# Substitutions in a nanobody directed at a DUF3617 family protein

The target, a DUF3617 family protein from Rhodobacterales: MRRTMSCLLMCLLASPAFAGPFDGRWELDPASCGAVYSEARVAIADDRIGFVESACRLTNPTAIRGMDSAVLYDMECSGEGMMECSGEGMTWSERILLARDGEAGLLIYSRGFASRRQRCPES

The starting nanobody (VHH), numbered sequentially along the chain: QLQLVESGGGLVQAGGSLRLSCTASGSTYAMGWFRQGPGKEREFVAVIKVGDGNTYYVDSVKGRFTISRDNAKNTLYLQMNSLKSEDTAVYYCAAHVSIALRVYYWGKGTRVTVSS

Structure prediction before any mutation:
């Protein structure tokens, strides 16, 4: 028989944690929130962060003294990109700072570059 | 701003060898080579990850091409041996700086022509 019992056990052990501080759908331009495709889209759910062509996990959250709205993460990604090879099992790593800017703002910083996203309205 | 400067392209006979170089003006986490042959789409050739030094190649060049990096010189190399006419292309150096912010850099390319 199949491995269905293992999946059920894992689901029961998962904590139904409160939504993470960065959870949401985030866009550079709010007019893009309903679009099927958006190059600037960032989607965050718990320890997962998604970009238009990459799926990543956020690990090793690090609090920053004096910056309660910001968390530094390791980000491990897989997927297709300009530099991505087609080899299976290849992953990419990047340090990333995420910070809230009020209710509607998300700041993203990595390697000397920064950008701001706005939260998409709920439907 | 990261700059990538390629060199080492030229005309070479089939079976010959060539070494391409690419000097980067700043830090990267992965560097690689792509190529675009006449009338073809740009294709992946090889990549090296700076952190662990792991390398990956497209199947058509395995055993013939070697990617390497000199950390002290910030220089990426592609040693191309046993060249074939199908290796004729413009070779581009590329660098990944940030996936999250979509920061990728490309060189302007160096031409490699393999004659029979």
């Amino acid at each position: 028989m199949r491995r269905t019992m293992s999946c059920l056990l894992m689901c029961l052990l998962a904590s139904p944690a409160f939504a993470g501080p960065f959870d949401g759908r985030w866009e550079l331009d709010p007019a893009s929130c309903g679009a099927v495709y958006s190059e600037a889209r960032v989607a965050i759910a718990d320890d997962r962060i998604g970009f238009v062509e990459s799926a990543c996990r956020l690990t090793n959250p690090t609090a920053i003294r004096g910056m309660d709205s910001a968390v530094l993460y390791d980000m491990e990604c897989s997927g297709e990109g300009m530099m991505e090879c087609s080899g299976e099992g290849m992953t990419w790593s990047e340090r990333i700072l995420l910070a809230r800017d009020g209710e509607a703002g998300l700041l993203i910083y990595s390697r000397g570059f920064a950008s701001r996203r706005q939260r998409c309205p709920e439907s | 701003q990261l700059q990538l400067v390629e060199s080492g392209g030229g005309l070479v006979q089939a079976g010959g060898s060539l070494r391409l170089s690419c000097t980067a003006s700043g830090s990267t986490y992965a560097m690689g080579w792509f190529r675009q042959g006449p009338g073809k789409e740009r294709e992946f050739v090889a990549v090296i990850k700076v952190g662990d030094g792991n390398t990956y190649y497209v199947d058509s060049v395995k055993g013939r091409f070697t990617i390497s990096r000199d950390n002290a010189k910030n220089t990426l190399y592609l040693q191309m041996n046993s060249l074939k006419s199908e290796d004729t292309a413009v070779y581009y150096c590329a660098a990944h700086v940030s996936i999250a912010l979509r920061v990728y850099y490309w060189g302007k390319g160096t031409r490699v022509t393999v004659s029979s």

All structures and changes in binding were predicted by computation, and none was measured in the laboratory.

(1) With Arg102Gly, in the third complementarity-determining region (CDR3), the binder was predicted to bind worse than the starting design, which was the initial template. Arg102 had formed a salt bridge with target Glu39 and rested against target Val52, whereas the mutant could not be placed reliably. Glycine removes both charge and bulk and also loosens the backbone, any of which may have contributed.

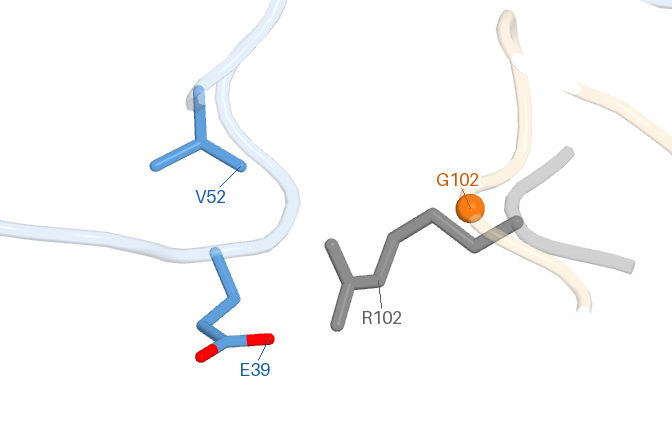
Arg102Gly beside target Glu39 and Val52, with the old side chain in gray, the new residue in orange and target residues in blue. Only one of the repeated predictions is pictured each time, with dashes for its possible hydrogen bonds; only those that persist from model to model count as bonds in the text.

(2) Carrying Ala94Val, at the base of CDR3, the binder formed a predicted interaction about as strong as the template's. Ala94 had no consistent partner on the target. Valine reached target Met82, and binder Val47 gained a contact with target Met83, but this added nonpolar packing apparently counted for little. Alanine was retained.

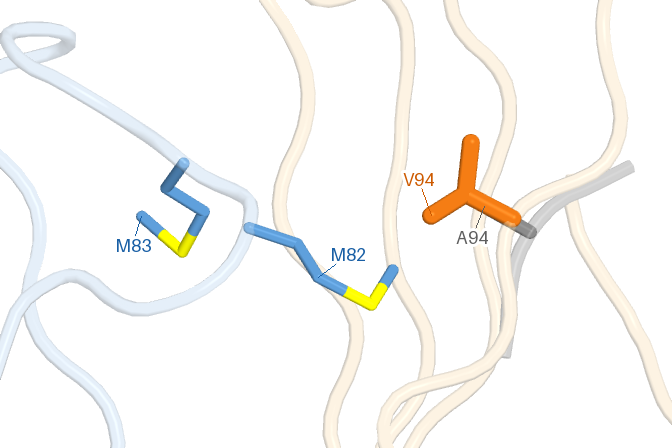
Ala94Val with target Met82 and Met83.

(3) The CDR3 mutant Val97Thr showed a loss in computed affinity. Val97 had lain against target Phe113 while its backbone hydrogen-bonded to target Arg111, and no dependable binding mode emerged with threonine. The two side chains are similar in shape, so the likely cost was the exchange of a methyl group for a hydroxyl in nonpolar surroundings.

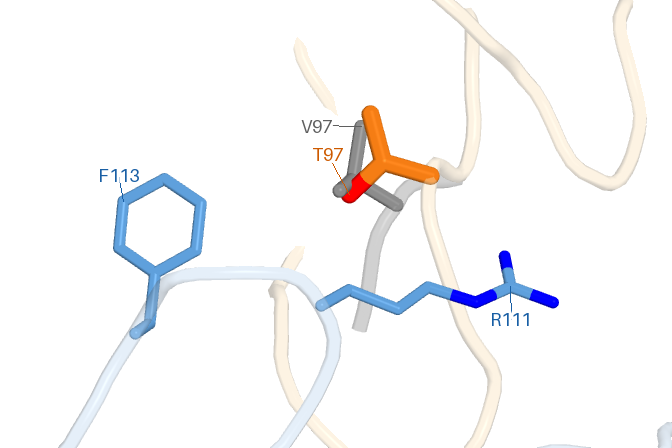
Val97Thr laid onto the template's pose, with target Arg111 and Phe113.

(4) As for Ala30Arg, in CDR1, the binder ended up with weaker predicted binding. The small alanine had touched target Trp92, but the position of the mutant on the target was uncertain. A long, charged side chain was probably hard to accommodate so close to the indole ring.

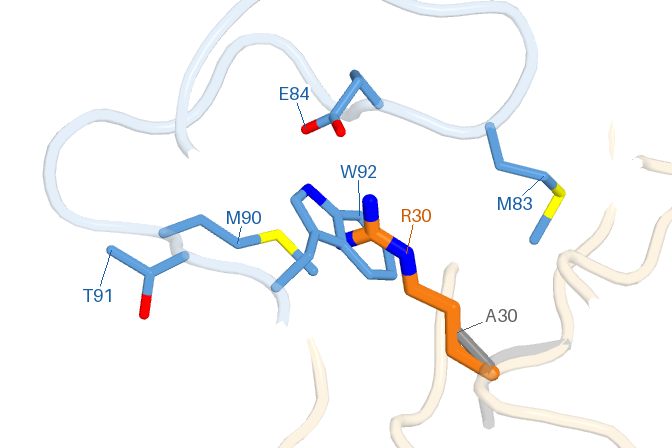
Ala30Arg laid onto the template's pose, with target Met83, Glu84, Met90, Thr91 and Trp92.

(5) With Ala100Phe in CDR3, the modelled interaction was weaker than the template's. Ala100 had fitted against target Phe51 and made a backbone hydrogen bond to target Glu94. The mutant had no well-defined pose, which suggested that a phenyl ring, although hydrophobic, was too large where the loop approached the target strands so closely.

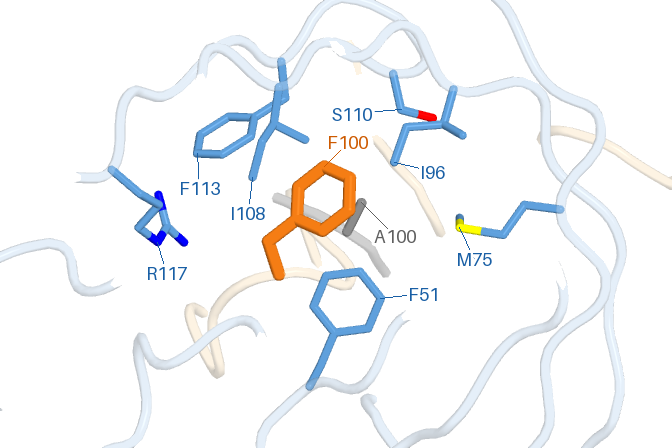
Ala100Phe among target residues including Phe51, Met75, Ile108 and Phe113.

(6) Tyr105Val, at the end of CDR3, brought a predicted loss in affinity. Tyr105 had only grazed target Phe113, yet the mutant could not be positioned with confidence. So marginal a contact did not explain the result; the tyrosine may instead have supported the shape of the loop.

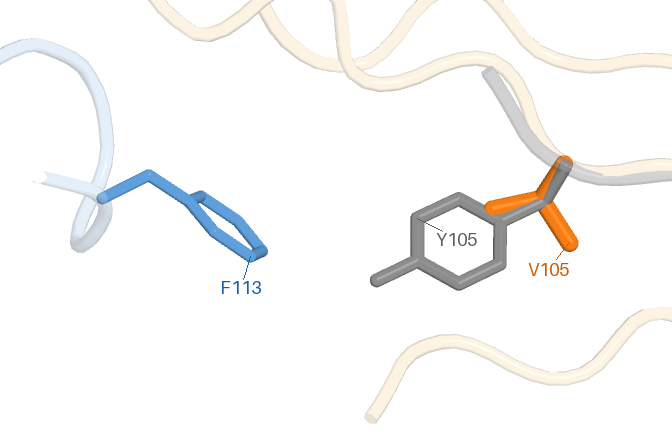
Tyr105Val laid onto the template's pose, with target Phe113.

(7) After Ala94Phe, the binder was expected to bind about as well as before, and the template was unchanged. Like alanine, phenylalanine made no persistent contact with the target. The salt bridge between binder Arg102 and target Glu39 disappeared without evident cost, suggesting that the earlier penalty for Arg102Gly involved more than this ion pair.

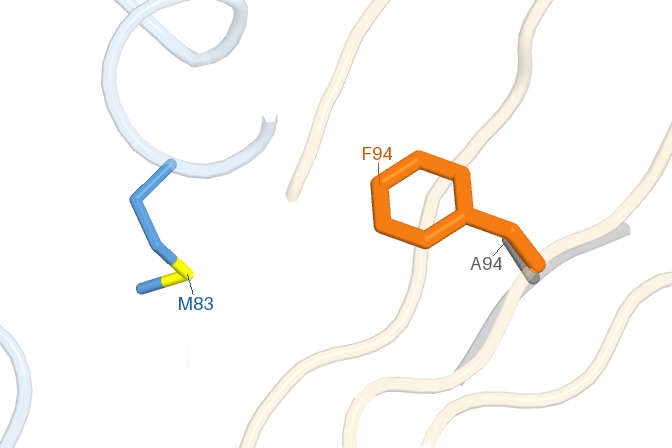
Ala94Phe with target Met83.

(8) Carrying Ala94Pro, the binder formed a weaker computed interaction than the template. There was no steady alanine contact to lose, but the mutant lacked a reliable pose. Since valine and phenylalanine had both been tolerated, size was an unlikely cause. Proline, which restricts the backbone and has no amide hydrogen, more plausibly disturbed the strand leading into CDR3.

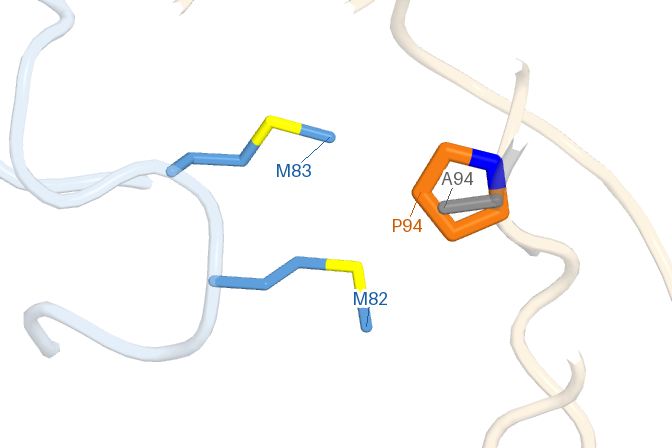
Ala94Pro with target Met82 and Met83.

(9) The CDR1 mutant Tyr29Phe showed essentially no change in predicted affinity and was not carried forward. Phenylalanine preserved the packing of tyrosine against target Trp92 and Arg111 and also touched target Ser93. The tyrosine hydroxyl therefore appeared dispensable.

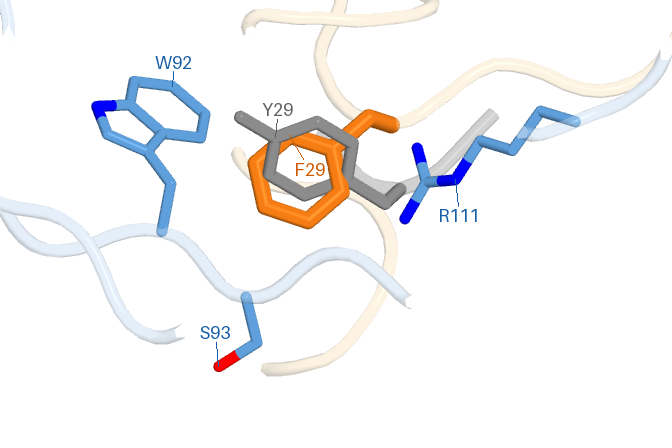
Tyr29Phe with target Trp92, Ser93 and Arg111.

(10) With Tyr29Ile, the binder was predicted to bind better, and this mutant became the template. Ile29 kept the contact with target Arg111 but lay against target Glu94 instead of Trp92, and the binder shifted on the target. Binder Ser27 gained a hydrogen bond to target Arg111, while binder Val47 and Leu101 reached target Met82 and Phe51, respectively. In exchange, binder Phe34 left target Met82, binder Leu101 left target Ala114, and binder Val97 lost its backbone hydrogen bond to target Arg111. The smaller, branched side chain may have allowed a better fit across the whole interface.

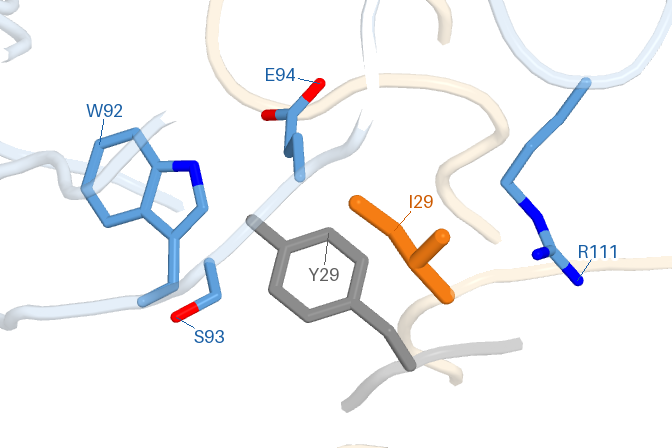
Tyr29Ile with target Trp92, Ser93, Glu94 and Arg111.

(11) Bearing His96Tyr in CDR3, the binder formed a stronger predicted interaction than the template, and the substitution was kept alongside Ile29. His96 had rested on target Met82 in the shifted pose. Tyrosine maintained that packing and added a hydrogen bond to the backbone of the same residue, although binder Thr28 lost a backbone hydrogen bond to target Arg111. The larger ring and longer reach of tyrosine probably suited this methionine-rich target loop.

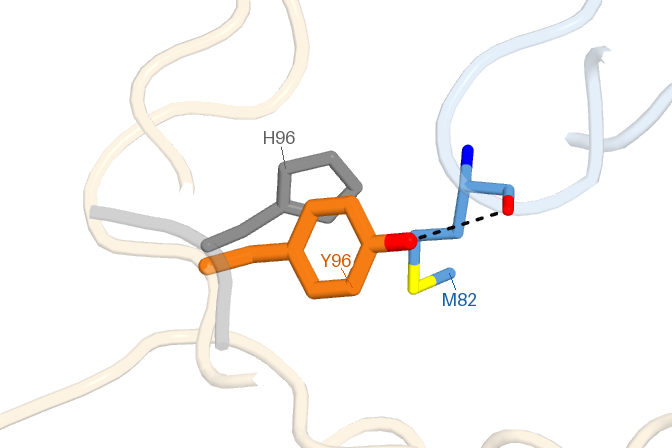
His96Tyr with target Met82.

(12) The mutant Val97Gly showed a large loss in computed affinity. In the template, Val97 leaned on target Arg111, whereas glycine held no stable contact. The binder moved, separating its Ile99 from target Gly81 and breaking a salt bridge that its Arg102 had by then formed with target Glu53. Together with Val97Thr, this suggested that a nonpolar side chain here helped to hold CDR3 in position.

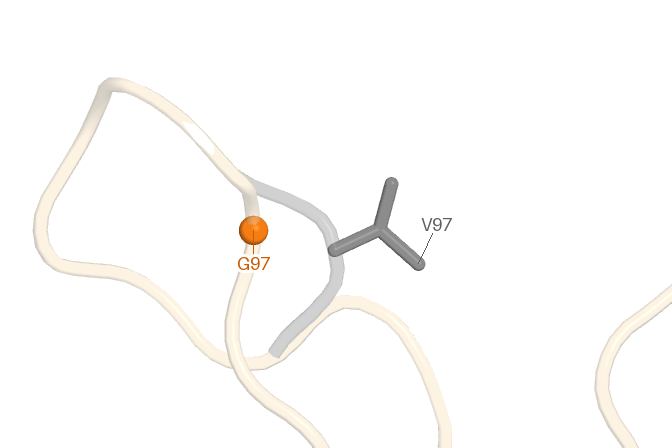
Val97Gly with the template laid onto the mutant's pose and no target residue near enough to be drawn.

(13) As for Ser98Asn, also in CDR3, the binder ended up with poorer predicted binding. Asparagine kept the hydrogen bond that serine had made to target Glu94 and added one to target Ser110, and the backbone of binder Val97 regained its bond to target Arg111. These contacts did not account for the decline. Possibly the larger amide cost more to bury than its hydrogen bonds repaid.

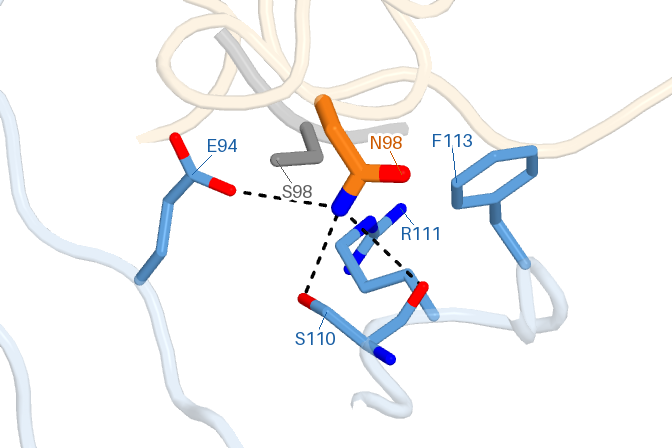
Ser98Asn with target Glu94, Ser110, Arg111 and Phe113.

(14) With Ile29Asn, the modelled interaction was weaker than the template's. Asparagine still touched target Glu94 and formed a hydrogen bond to the backbone of target Ser93, but it gave up the packing against target Arg111. Tyrosine, phenylalanine and isoleucine had all provided that packing, so it seemed more valuable than the new polar contact.

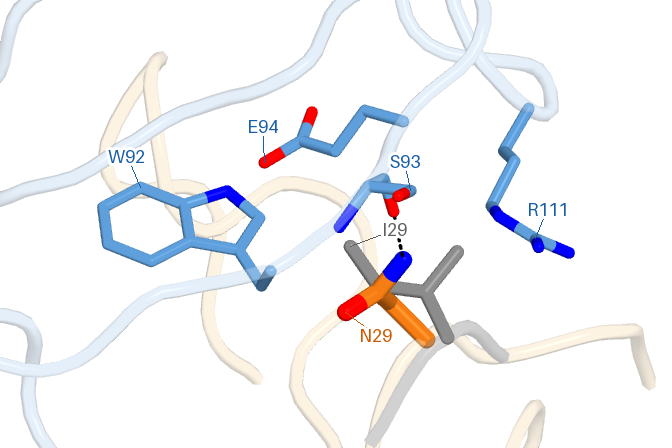
Ile29Asn with target Trp92, Ser93, Glu94 and Arg111.

(15) The CDR2 mutant Lys49Leu showed a gain in predicted affinity and became the template, retaining Ile29 and Tyr96. Lys49 had lain along target Met90 and Trp92 and hydrogen-bonded to the backbone of target Thr91. Leucine kept only the contact with the tryptophan, so added contacts were not the explanation. An uncharged side chain may have avoided the cost of partly burying a charge on this hydrophobic surface.

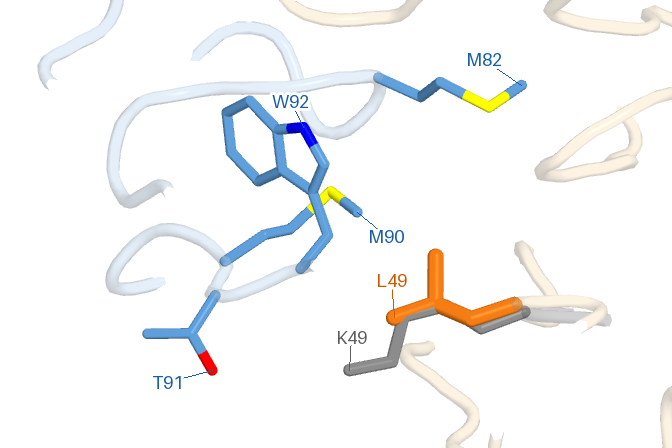
Lys49Leu with target Met82, Met90, Thr91 and Trp92.

(16) After Leu101Lys, in CDR3, the binder was predicted to bind far worse. Leu101 had nestled against target Phe51, Ile108 and Phe113, and no trustworthy placement was found for the mutant. These strand residues formed a nonpolar patch that presumably could not compensate a lysine for the loss of its surrounding water.

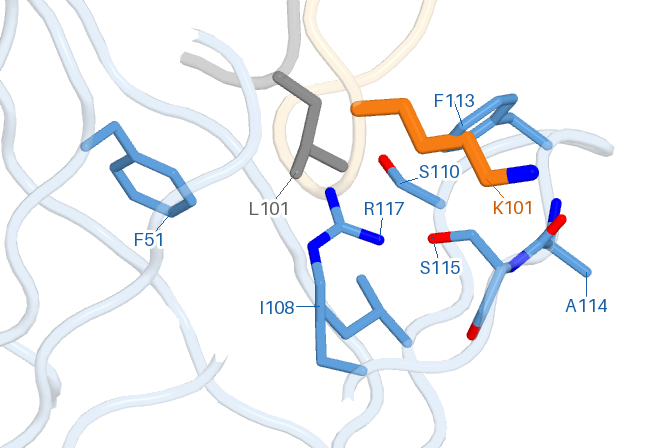
Leu101Lys laid onto the template's pose, with target residues including Phe51, Ile108 and Phe113.

(17) Carrying Tyr56Asn, at the far edge of CDR2, the binder formed a computed interaction that roughly matched the template's, and tyrosine was retained. Tyr56 had contacted target Met83 and Met90 and hydrogen-bonded to the backbone of target Thr91. Asparagine stayed against target Met90 and bonded to the backbone of target Ser86 instead. Binder Phe34 and Tyr96 picked up target Met83, and binder Leu49 reached target Met90, while binder Phe44 and Val47 parted from target Met83 and Met82, respectively. The flexible methionines appeared able to change partners at little net cost.

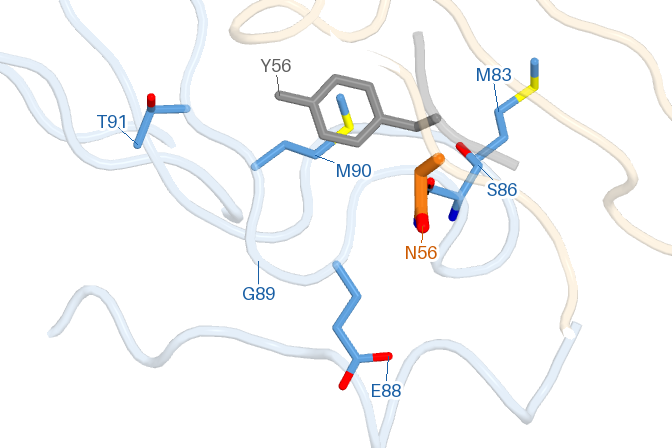
Tyr56Asn with target residues including Met83, Ser86, Met90 and Thr91.

The best design overall combined Tyr29Ile, His96Tyr and Lys49Leu. It was predicted to bind far better than the starting nanobody, although confidence in its modelled interface was moderate.

Final sequence: QLQLVESGGGLVQAGGSLRLSCTASGSTIAMGWFRQGPGKEREFVAVILVGDGNTYYVDSVKGRFTISRDNAKNTLYLQMNSLKSEDTAVYYCAAYVSIALRVYYWGKGTRVTVSS

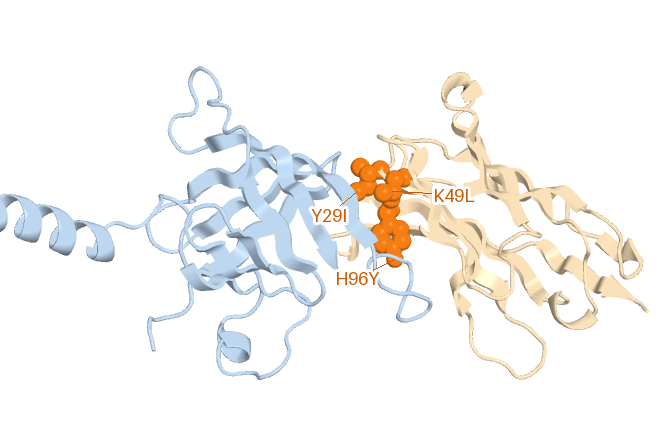
The final complex, with the target in pale blue, the binder in pale orange and the side chains introduced by Tyr29Ile, Lys49Leu and His96Tyr as orange spheres.

Taken together, the predictions favored a largely hydrophobic CDR3 fitted closely against the target strands. They called for a nonpolar side chain at binder position 101, where leucine met target Phe51, Ile108 and Phe113, and for valine over threonine or glycine at position 97, beside target Arg111. Small residues were preferred at binder positions 98 and 100, where Ser98 and the backbones of Ile99 and Ala100 hydrogen-bonded to target Glu94. Binder Ile99 and Val103 also covered target Trp92 and Phe113, respectively, but were never varied.

Around this core, the predictions favored branched aliphatic side chains at binder position 29, against target Glu94 and Arg111, and at binder position 49, against target Trp92. Tyrosine was preferred at binder position 96, where it still lay on target Met82 in the final model, though without its earlier hydrogen bond. Binder Phe34, Phe44, Val47 and Tyr56 completed the packing around the target methionines, and position 56 accepted asparagine as well.

The binder changes to avoid, by the same predictions, were above all lysine at position 101 and glycine at 97. Also disfavored were arginine at 30, larger side chains at 98 and 100, small polar ones at 29 and 97, proline at the otherwise tolerant 94, and the shortening of Arg102 or Tyr105. Additional hydrogen bonds were by themselves a poor guide to predicted affinity, which more often followed nonpolar side chains of suitable size.